A proline in a loop between a helix and a strand marks this site on a bacterial stress-response A/B barrel domain-containing protein. The binder is a nanobody of 118 residues. Every effect described here comes from comparing computed complexes, so neither structures nor outcomes are measured.

Target sequence: MQHVVIVWLKDHGSQAARQQYIENSRRLGQLPMVLSYQVGTVLTADRAVVDGSYDVGIVATFENEQALQDYLAHPEHRKVIEESLKPLVEKAVVYDFKESN

Starting nanobody: QVQLQESGGGLVQPGGSLRLSCIASGRLPDDSVMGWFRQVPGKERTFVSGIVWDDGTTYYVNSVKGRFTISRDRAKNTVYLQMNSLKPEDTAVYYCAAKRVNSRNRYWGQGTQVTVSS

Modelled complex:
Amino acid sequence: MQHVVIVWLKDHGSQAARQQYIENSRRLGQLPMVLSYQVGTVLTADRAVVDGSYDVGIVATFENEQALQDYLAHPEHRKVIEESLKPLVEKAVVYDFKESN
Amino acid sequence: QVQLQESGGGLVQPGGSLRLSCIASGRLPDDSVMGWFRQVPGKERTFVSGIVWDDGTTYYVNSVKGRFTISRDRAKNTVYLQMNSLKPEDTAVYYCAAKRVNSRNRYWGQGTQVTVSS
């Protein structure tokens, strides 16, 4: 299952702020229930459907919904969010979905 | 590319101990997480324990806390799982695994059988 997070930083467009967010987020990808964790900066394109207004994108994968809930409830996840990520963030949007067979 | 080779499985009586080893071929980046999973035939592979390669932070599934200890030796590129107070429910194939942040690749060993039987 896929956990997608799109992040707008308070210091929008700053390369230093984007890198700080990415570095601070790495502990989340190390949590045991996370199968893969991809984090990076926005890509823009001259295509109307491409939203380039954000700063950082994350895709994390989990075996099932229970693993995602265990991730969200994990003390280290809460600590990283509150202490290291939230202070940098203006806005975040989350999209959770599961693969269709 | 990282290749993983497990050893140390076997047959043991309830209450006994085993030590699993997993040797990695190739360099493990500092942000790697090494770990152990187990699988009973007909069921999904489930998490047992993990260790962050760089700082040694450890994780355990609740059912093994206090009985199993994960450790690593960075010089030998090896991860260990010390399994004490073994129970019949611990019977499974144990797989070594490795992952890193910003990689889609997770690497698996071939597995080592652990059997706990009276």

At the outset, that proline, target Pro32, lies against binder Phe47 and Tyr59. The binder's CDR3 loop follows the neighbouring target backbone, with its Lys99 hydrogen bonding to Gly29, Leu31 and Val34. Each step below mutates the parent, meaning the best binder so far.

Step 1. How does predicted affinity change with Asp55→Thr?

Result: Predicted affinity falls. In the parent, Asp55 of CDR2 forms a salt bridge with target Arg27. Threonine removes the charge and branches close to the backbone, and either change could matter. The variant has no reliable pose to tell them apart, and the parent stays.

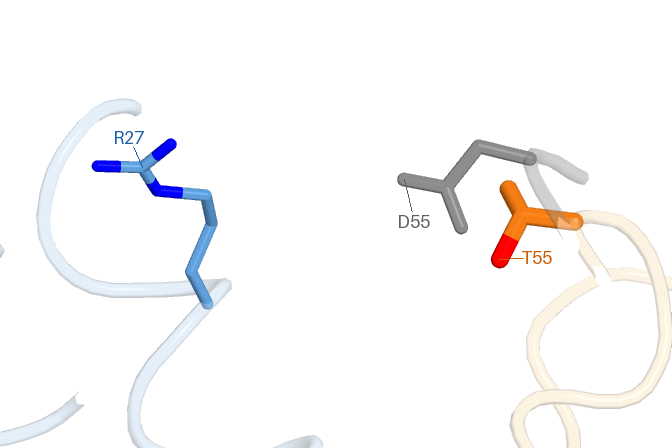
Asp55→Thr is shown near target Arg27, with the old side chain gray, the new one orange and target residues blue. Dashes in these pictures mark polar contacts in a single prediction; some don't hold up in repeat predictions, and the text doesn't count them.

Step 2. Is the Asp55→Glu/Val101→Thr/Ser103→Phe variant predicted to be the better binder?

Result: No, it is predicted to be worse, and its placement is uncertain. Glutamate keeps the charge that pairs with target Arg27. In CDR3, threonine adds polarity where valine rests against target Arg26 and Gly29, and phenylalanine adds bulk where the binder backbone bonds to target Gln38. No single mutation can be blamed.

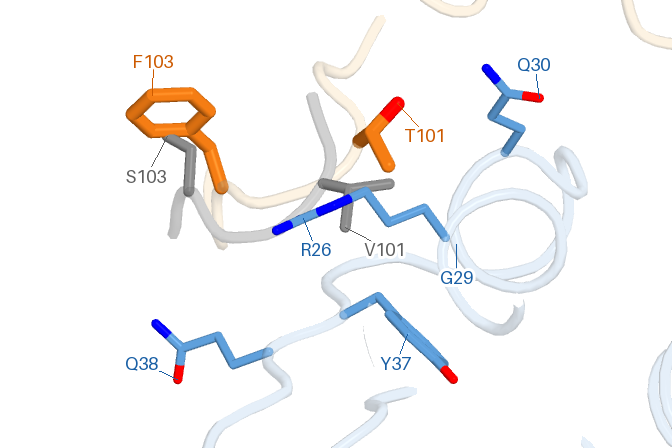
Val101→Thr/Ser103→Phe is shown with target Arg26, Gly29, Tyr37 and Gln38.

Step 3. Is Thr57→Ile expected to let the binder engage the target more strongly?

Result: Yes, the prediction is stronger, and this variant becomes the parent. Both side chains at this CDR2 position only graze target Arg27, so the local contacts do not explain the gain. Elsewhere, binder Asn102 settles against target Val39, and binder Arg106 trades its packing against target Leu35 for a hydrogen bond to that residue's backbone.

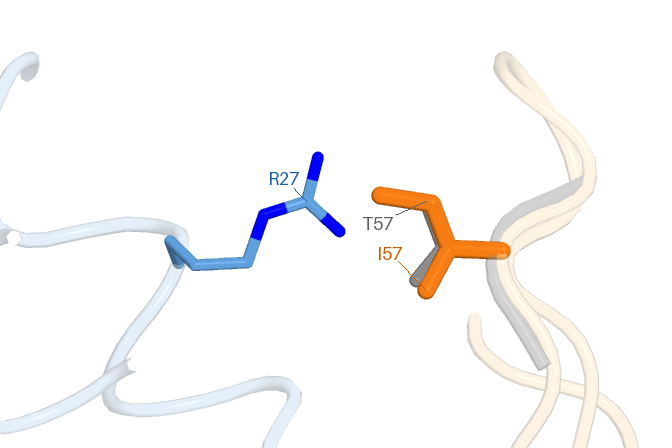
Thr57→Ile is shown beside target Arg27.

Step 4. What happens to predicted affinity with Asp31→Glu/Val101→Ile/Ser103→Asn?

Result: Predicted affinity falls sharply. In the parent, Asp31 of CDR1 forms a salt bridge with target Arg26, Val101 fits against target Arg26, Gly29 and Tyr37, and the Ser103 backbone bonds to target Gln38. Each replacement is chemically similar but larger, so crowding is plausible, though no dependable pose confirms it.

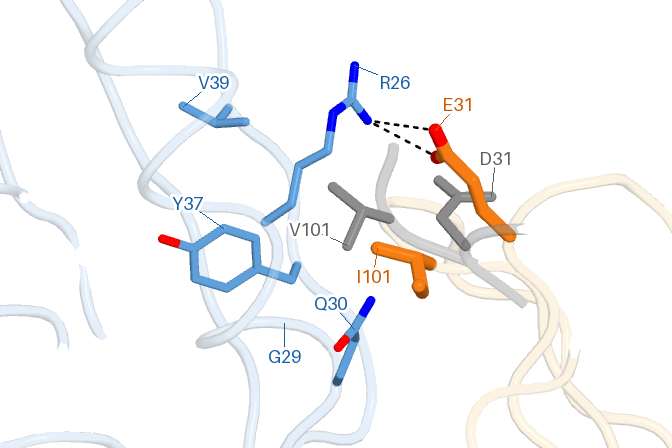
Asp31→Glu/Val101→Ile is shown with target Arg26, Gly29, Gln30 and Tyr37.

Step 5. Is the Arg104→Glu variant predicted to bind better than the parent?

Result: No, it is predicted to be far worse and cannot be placed with confidence. Arg104 in CDR3 only brushes target Gln38, too little contact to explain the loss. Reversing the charge may disturb the loop's shape or its wider electrostatics.

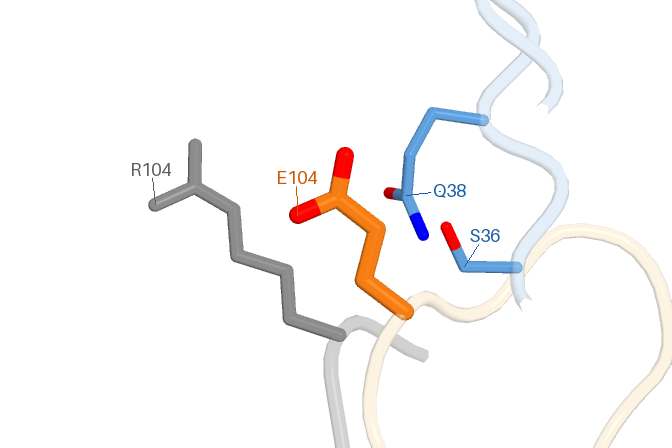
Arg104→Glu is laid onto the parent's pose near target Ser36 and Gln38.

Step 6. Will Asp55→Thr/Tyr59→Ser/Asn102→His strengthen the modelled hold on the target?

Result: No, modelled binding is much weaker, with no settled pose. Binder Tyr59 covers target Leu31 and Pro32, which a small serine could hardly do, and binder Asn102 bonds to the backbone of target Tyr37 and Val39. Asp55→Thr is unfavorable alone in step 1, but its share here is unknown.

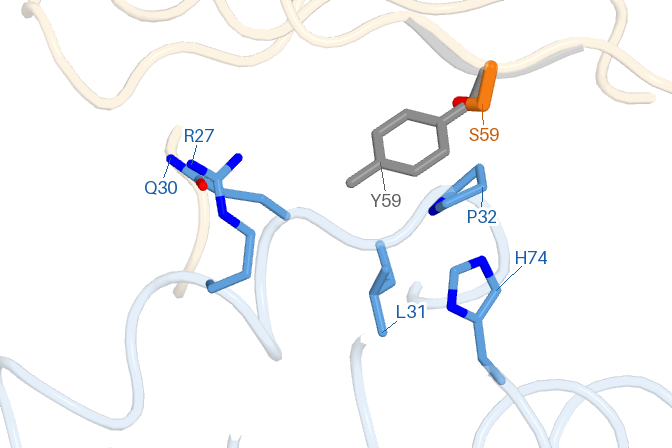
Tyr59→Ser is laid onto the parent's pose by target Leu31, Pro32 and His74.

Step 7. What change in predicted affinity follows Asp55→Gly/Lys99→Arg/Val101→Ala?

Result: Predicted affinity rises greatly, and all three mutations pass into the new parent. Arg99 keeps lysine's hydrogen bonds to the backbone of target Gly29, Leu31 and Val34, while its packing moves from target Gln30 to Val34. Ala101 meets target Gln30 in place of Arg26, Gly29 and Tyr37. Gly55 makes no lasting contact, so the salt bridge to target Arg27 is dispensable in this combination.

The pose also shifts. Binder framework residues Phe37 and Phe47 reach target Leu35, Phe47 leaves target Pro32 for Met33, and binder Glu44 moves away from the like charge of target Glu63. Arginine's broad hydrogen-bonding head and the smaller side chains at 55 and 101 may together permit a better fit, but none can take individual credit.

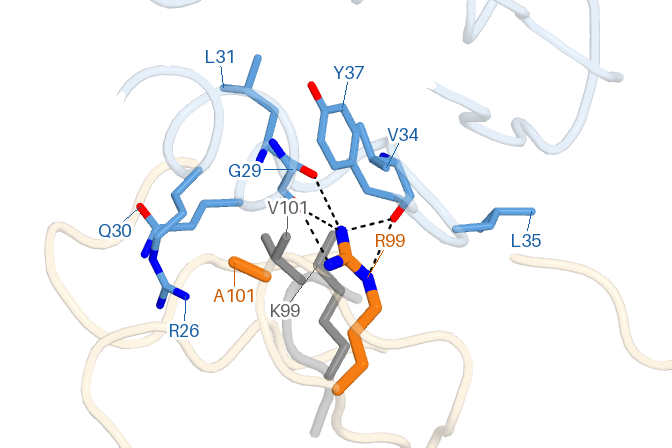
Lys99→Arg/Val101→Ala is shown with target Gly29, Gln30, Leu31 and Val34.

Step 8. Is Asp30→Lys/Gly50→Ser/Arg106→Leu predicted to make a better binder?

Result: No, it is predicted to be worse. Ser50 in CDR2 gains packing and a hydrogen bond to the backbone of target Pro32, while binder position 30 still only skims target Gln30. In CDR3, Leu106 gives up arginine's hydrogen bond and close packing with target Leu35, and binder Phe47 loses target Met33. These losses may outweigh the new bond.

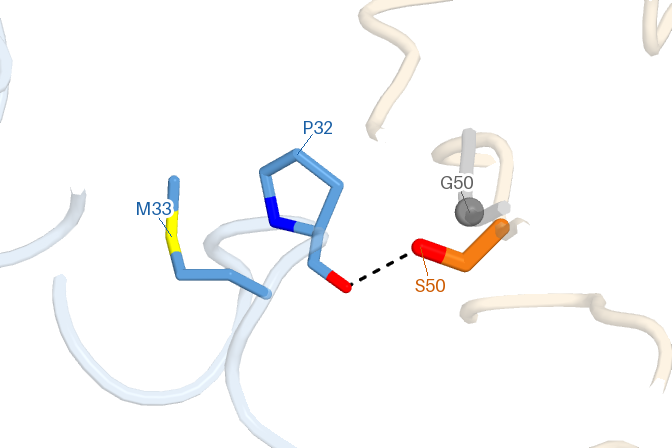
Gly50→Ser is shown beside target Pro32 and Met33.

Step 9. Is the binder expected to grip the target more firmly with Tyr59→Leu?

Result: No, expected binding is far weaker, and no convincing pose emerges. In this parent, Tyr59 of CDR2 lies against target Pro32, Met33, Ala67 and Asp70, and hydrogen bonds to Asp70. Leucine has neither the flat ring nor the hydroxyl, suggesting that hydrophobicity alone cannot bridge the target's loop and helix.

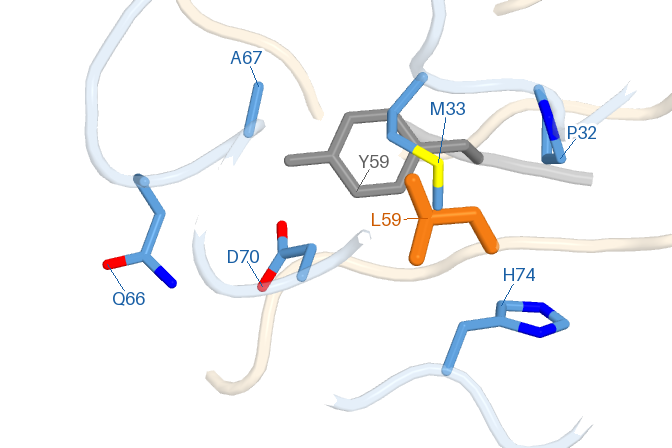
Tyr59→Leu is shown among target Pro32, Met33, Ala67 and Asp70.

Step 10. How does predicted affinity respond to Arg99→Met/Ser103→Gly/Arg104→Leu?

Result: Predicted affinity drops steeply, leaving the pose uncertain. Methionine cannot donate Arg99's hydrogen bonds to the target loop, and leucine cannot replace the bond Arg104 now makes with target Gln38. Ser103 has only slight contact with target Ser36 and Tyr37, but glycine could loosen CDR3. Any of these may contribute.

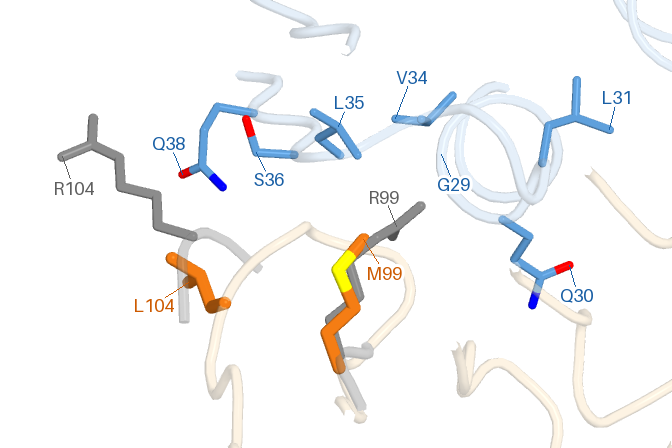
Arg99→Met/Arg104→Leu is laid onto the parent's pose near target Gly29, Leu31, Val34 and Gln38.

Step 11. Is the Asp31→Arg variant predicted to be the better binder here?

Result: No, it is predicted to be worse. This CDR1 position exchanges its salt bridge with target Arg26 for one with target Glu23, and also leans on target Gln30. Salt bridges need not be equivalent: a long, positive side chain near target Arg26 may cost more than the new pairing returns.

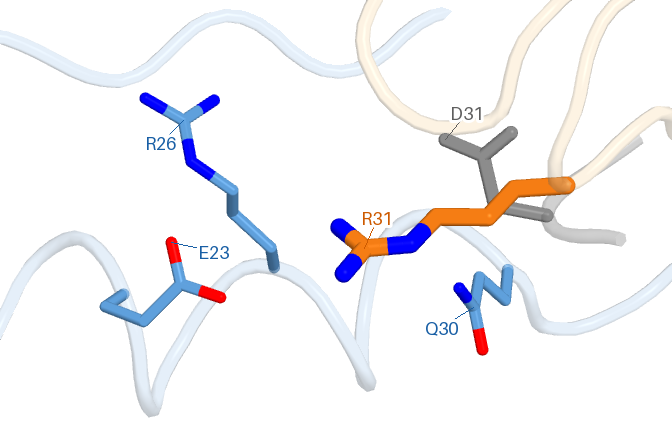
Asp31→Arg is shown with target Glu23, Arg26 and Gln30.

Step 12. Will Arg99→Gln give stronger predicted engagement?

Result: No, predicted engagement is far weaker, with no trustworthy pose. Glutamine can donate hydrogen bonds, but it is shorter and neutral. It probably cannot span the backbone carbonyls of target Gly29, Leu31 and Val34 as the long, positive arginine and lysine do.

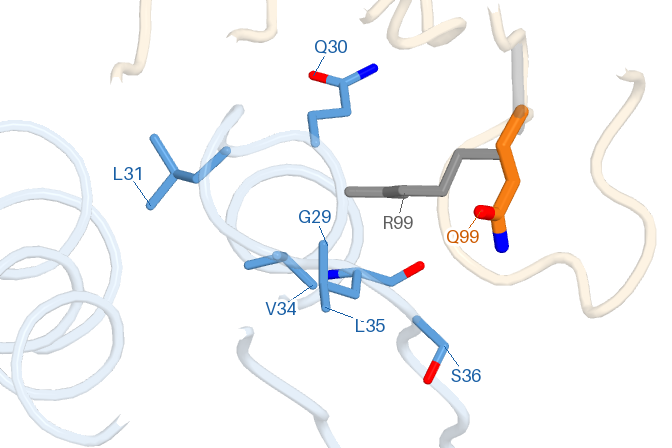
Arg99→Gln is laid onto the parent's pose by target Gly29, Leu31 and Val34.

Step 13. What does Asp31→Gln/Gly50→Pro/Tyr59→Arg do to predicted affinity?

Result: Predicted affinity falls a long way, and the complex is poorly defined. Glutamine removes the charge facing target Arg26, proline constrains the binder backbone near target Pro32, and arginine replaces the ring lying between target Pro32 and Asp70. Losing that tyrosine is costly in step 9, although its effect is not isolated here.

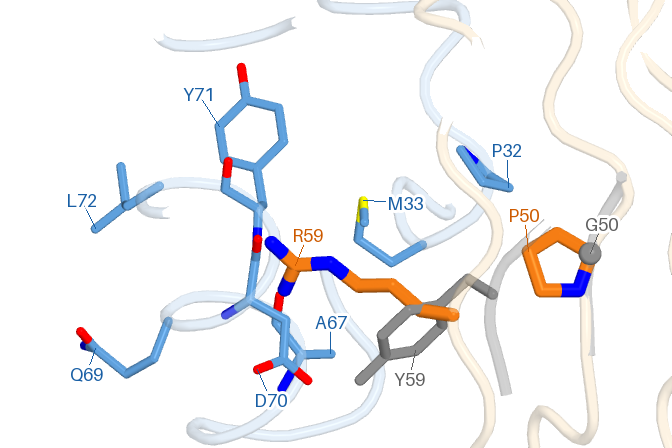
Gly50→Pro/Tyr59→Arg is laid onto the parent's pose near target Pro32, Met33, Ala67 and Asp70.

Step 14. Is the Ser103→Thr variant predicted to outperform the parent?

Result: No, it is predicted to be comparable, and serine stays. Ser103 lightly touches target Ser36 and Tyr37, whereas Thr103 forms a backbone-to-backbone hydrogen bond with Tyr37. Such a bond does not require threonine's extra methyl group, and it brings no clear advantage.

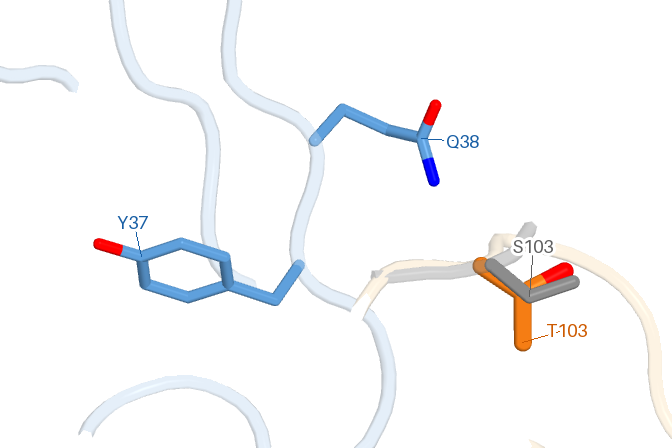
Ser103→Thr is shown beside target Tyr37 and Gln38.

Step 15. Is Gly50→Glu/Ile57→Val/Arg106→Lys expected to tighten binding?

Result: No, expected binding is much weaker, without a reliable placement. In the parent, Ile57 now rests on target Pro32 with Gly50 close by, so glutamate may push bulk and charge into a narrow space. Lysine keeps Arg106's charge but may not reproduce its packing and hydrogen bond with target Leu35.

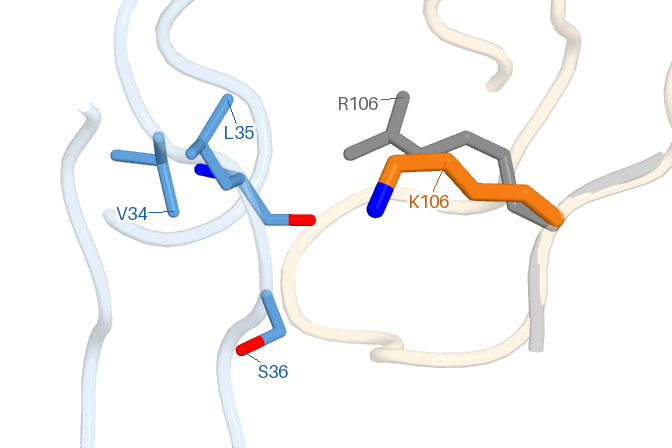
Arg106→Lys is laid onto the parent's pose by target Val34, Leu35 and Ser36.

Step 16. How does Asn105→Tyr affect predicted affinity?

Result: Predicted affinity rises, and the variant becomes the parent. Asn105 in CDR3 has no persistent contact, whereas tyrosine lies against target Leu35, plausibly helping by covering that nonpolar side chain. Binder Ala101 also gains packing with target Arg26, and binder Asn102 with target Tyr37 and Val39. The gain comes although binder Phe47 and Arg104 stop packing against target Met33 and Gln38, respectively, and binder Arg106 loses its bond to target Leu35.

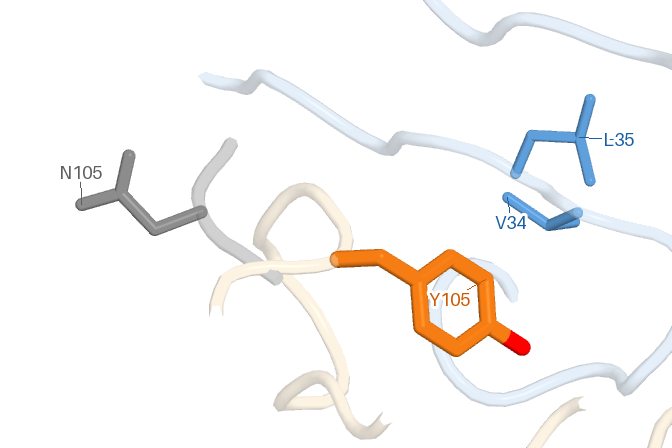
Asn105→Tyr is shown near target Val34 and Leu35, with the old binder laid onto the new pose.

Step 17. Is the Ile57→Val variant predicted to be the stronger binder?

Result: No, it is predicted to be similar, so isoleucine remains. Both branched side chains sit against target Pro32, suggesting that the extra carbon adds little. This also hints that the loss in step 15 arises from its other mutations.

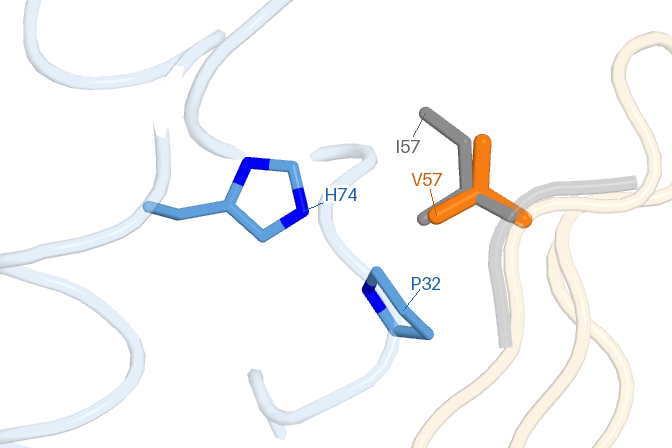
Ile57→Val is shown with target Pro32 and His74.

Step 18. Will Ile51→Leu let the modelled binder engage more strongly?

Result: No, modelled binding is about as strong, and the parent is kept. Either side chain at this CDR2 position makes only glancing contact with target Pro32, which fits the lack of change.

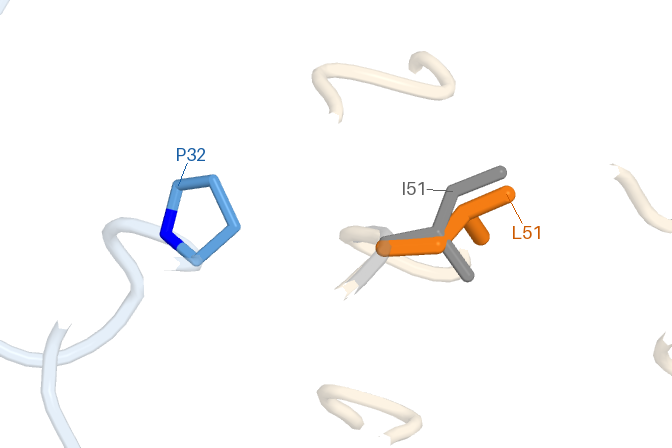
Ile51→Leu is shown near target Pro32.

The best design overall is the parent from step 16, carrying Asp55→Gly/Thr57→Ile/Lys99→Arg/Val101→Ala/Asn105→Tyr. It is predicted to bind far better than the starting nanobody, and its interface is modelled with confidence.

Final nanobody: QVQLQESGGGLVQPGGSLRLSCIASGRLPDDSVMGWFRQVPGKERTFVSGIVWDGGITYYVNSVKGRFTISRDRAKNTVYLQMNSLKPEDTAVYYCAARRANSRYRYWGQGTQVTVSS

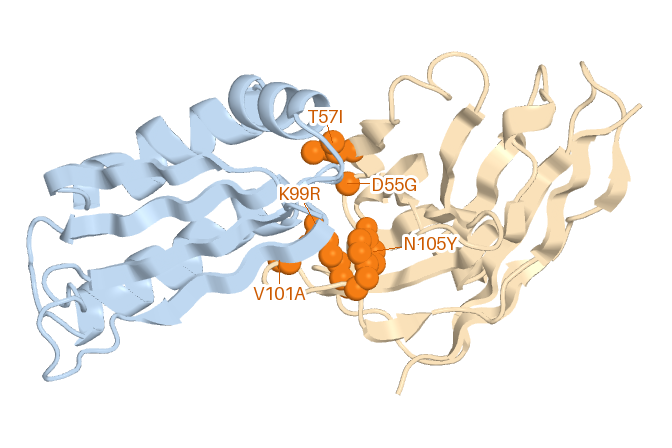
The whole final complex is shown with the target pale blue, the binder pale orange and the side chains that differ from the start as orange spheres.

For this target, the predictions favor a binder that satisfies the loop's backbone and covers the nonpolar side chains around it. Binder position 99 calls for a long, positive hydrogen-bond donor, arginine in the best design, facing target Gly29, Leu31 and Val34. Position 59 favors tyrosine, reaching from target Pro32 to Asp70. Isoleucine or valine at 57 suits target Pro32, and tyrosine at 105 joins binder Phe37 and Phe47 around target Leu35. At the edges, binder Asp31 pairs with target Arg26, and serine or threonine at 103 allows backbone pairing with target Tyr37. Small residues at binder positions 55 and 101 are supported only in combination with Arg99.

The predictions argue against a neutral residue at binder position 99, losing the tyrosine at 59, reversing the charge at 31 or 104, and threonine at 55. Replacing binder Gly50 or Arg106 also looks risky, though that evidence comes only from combined mutations.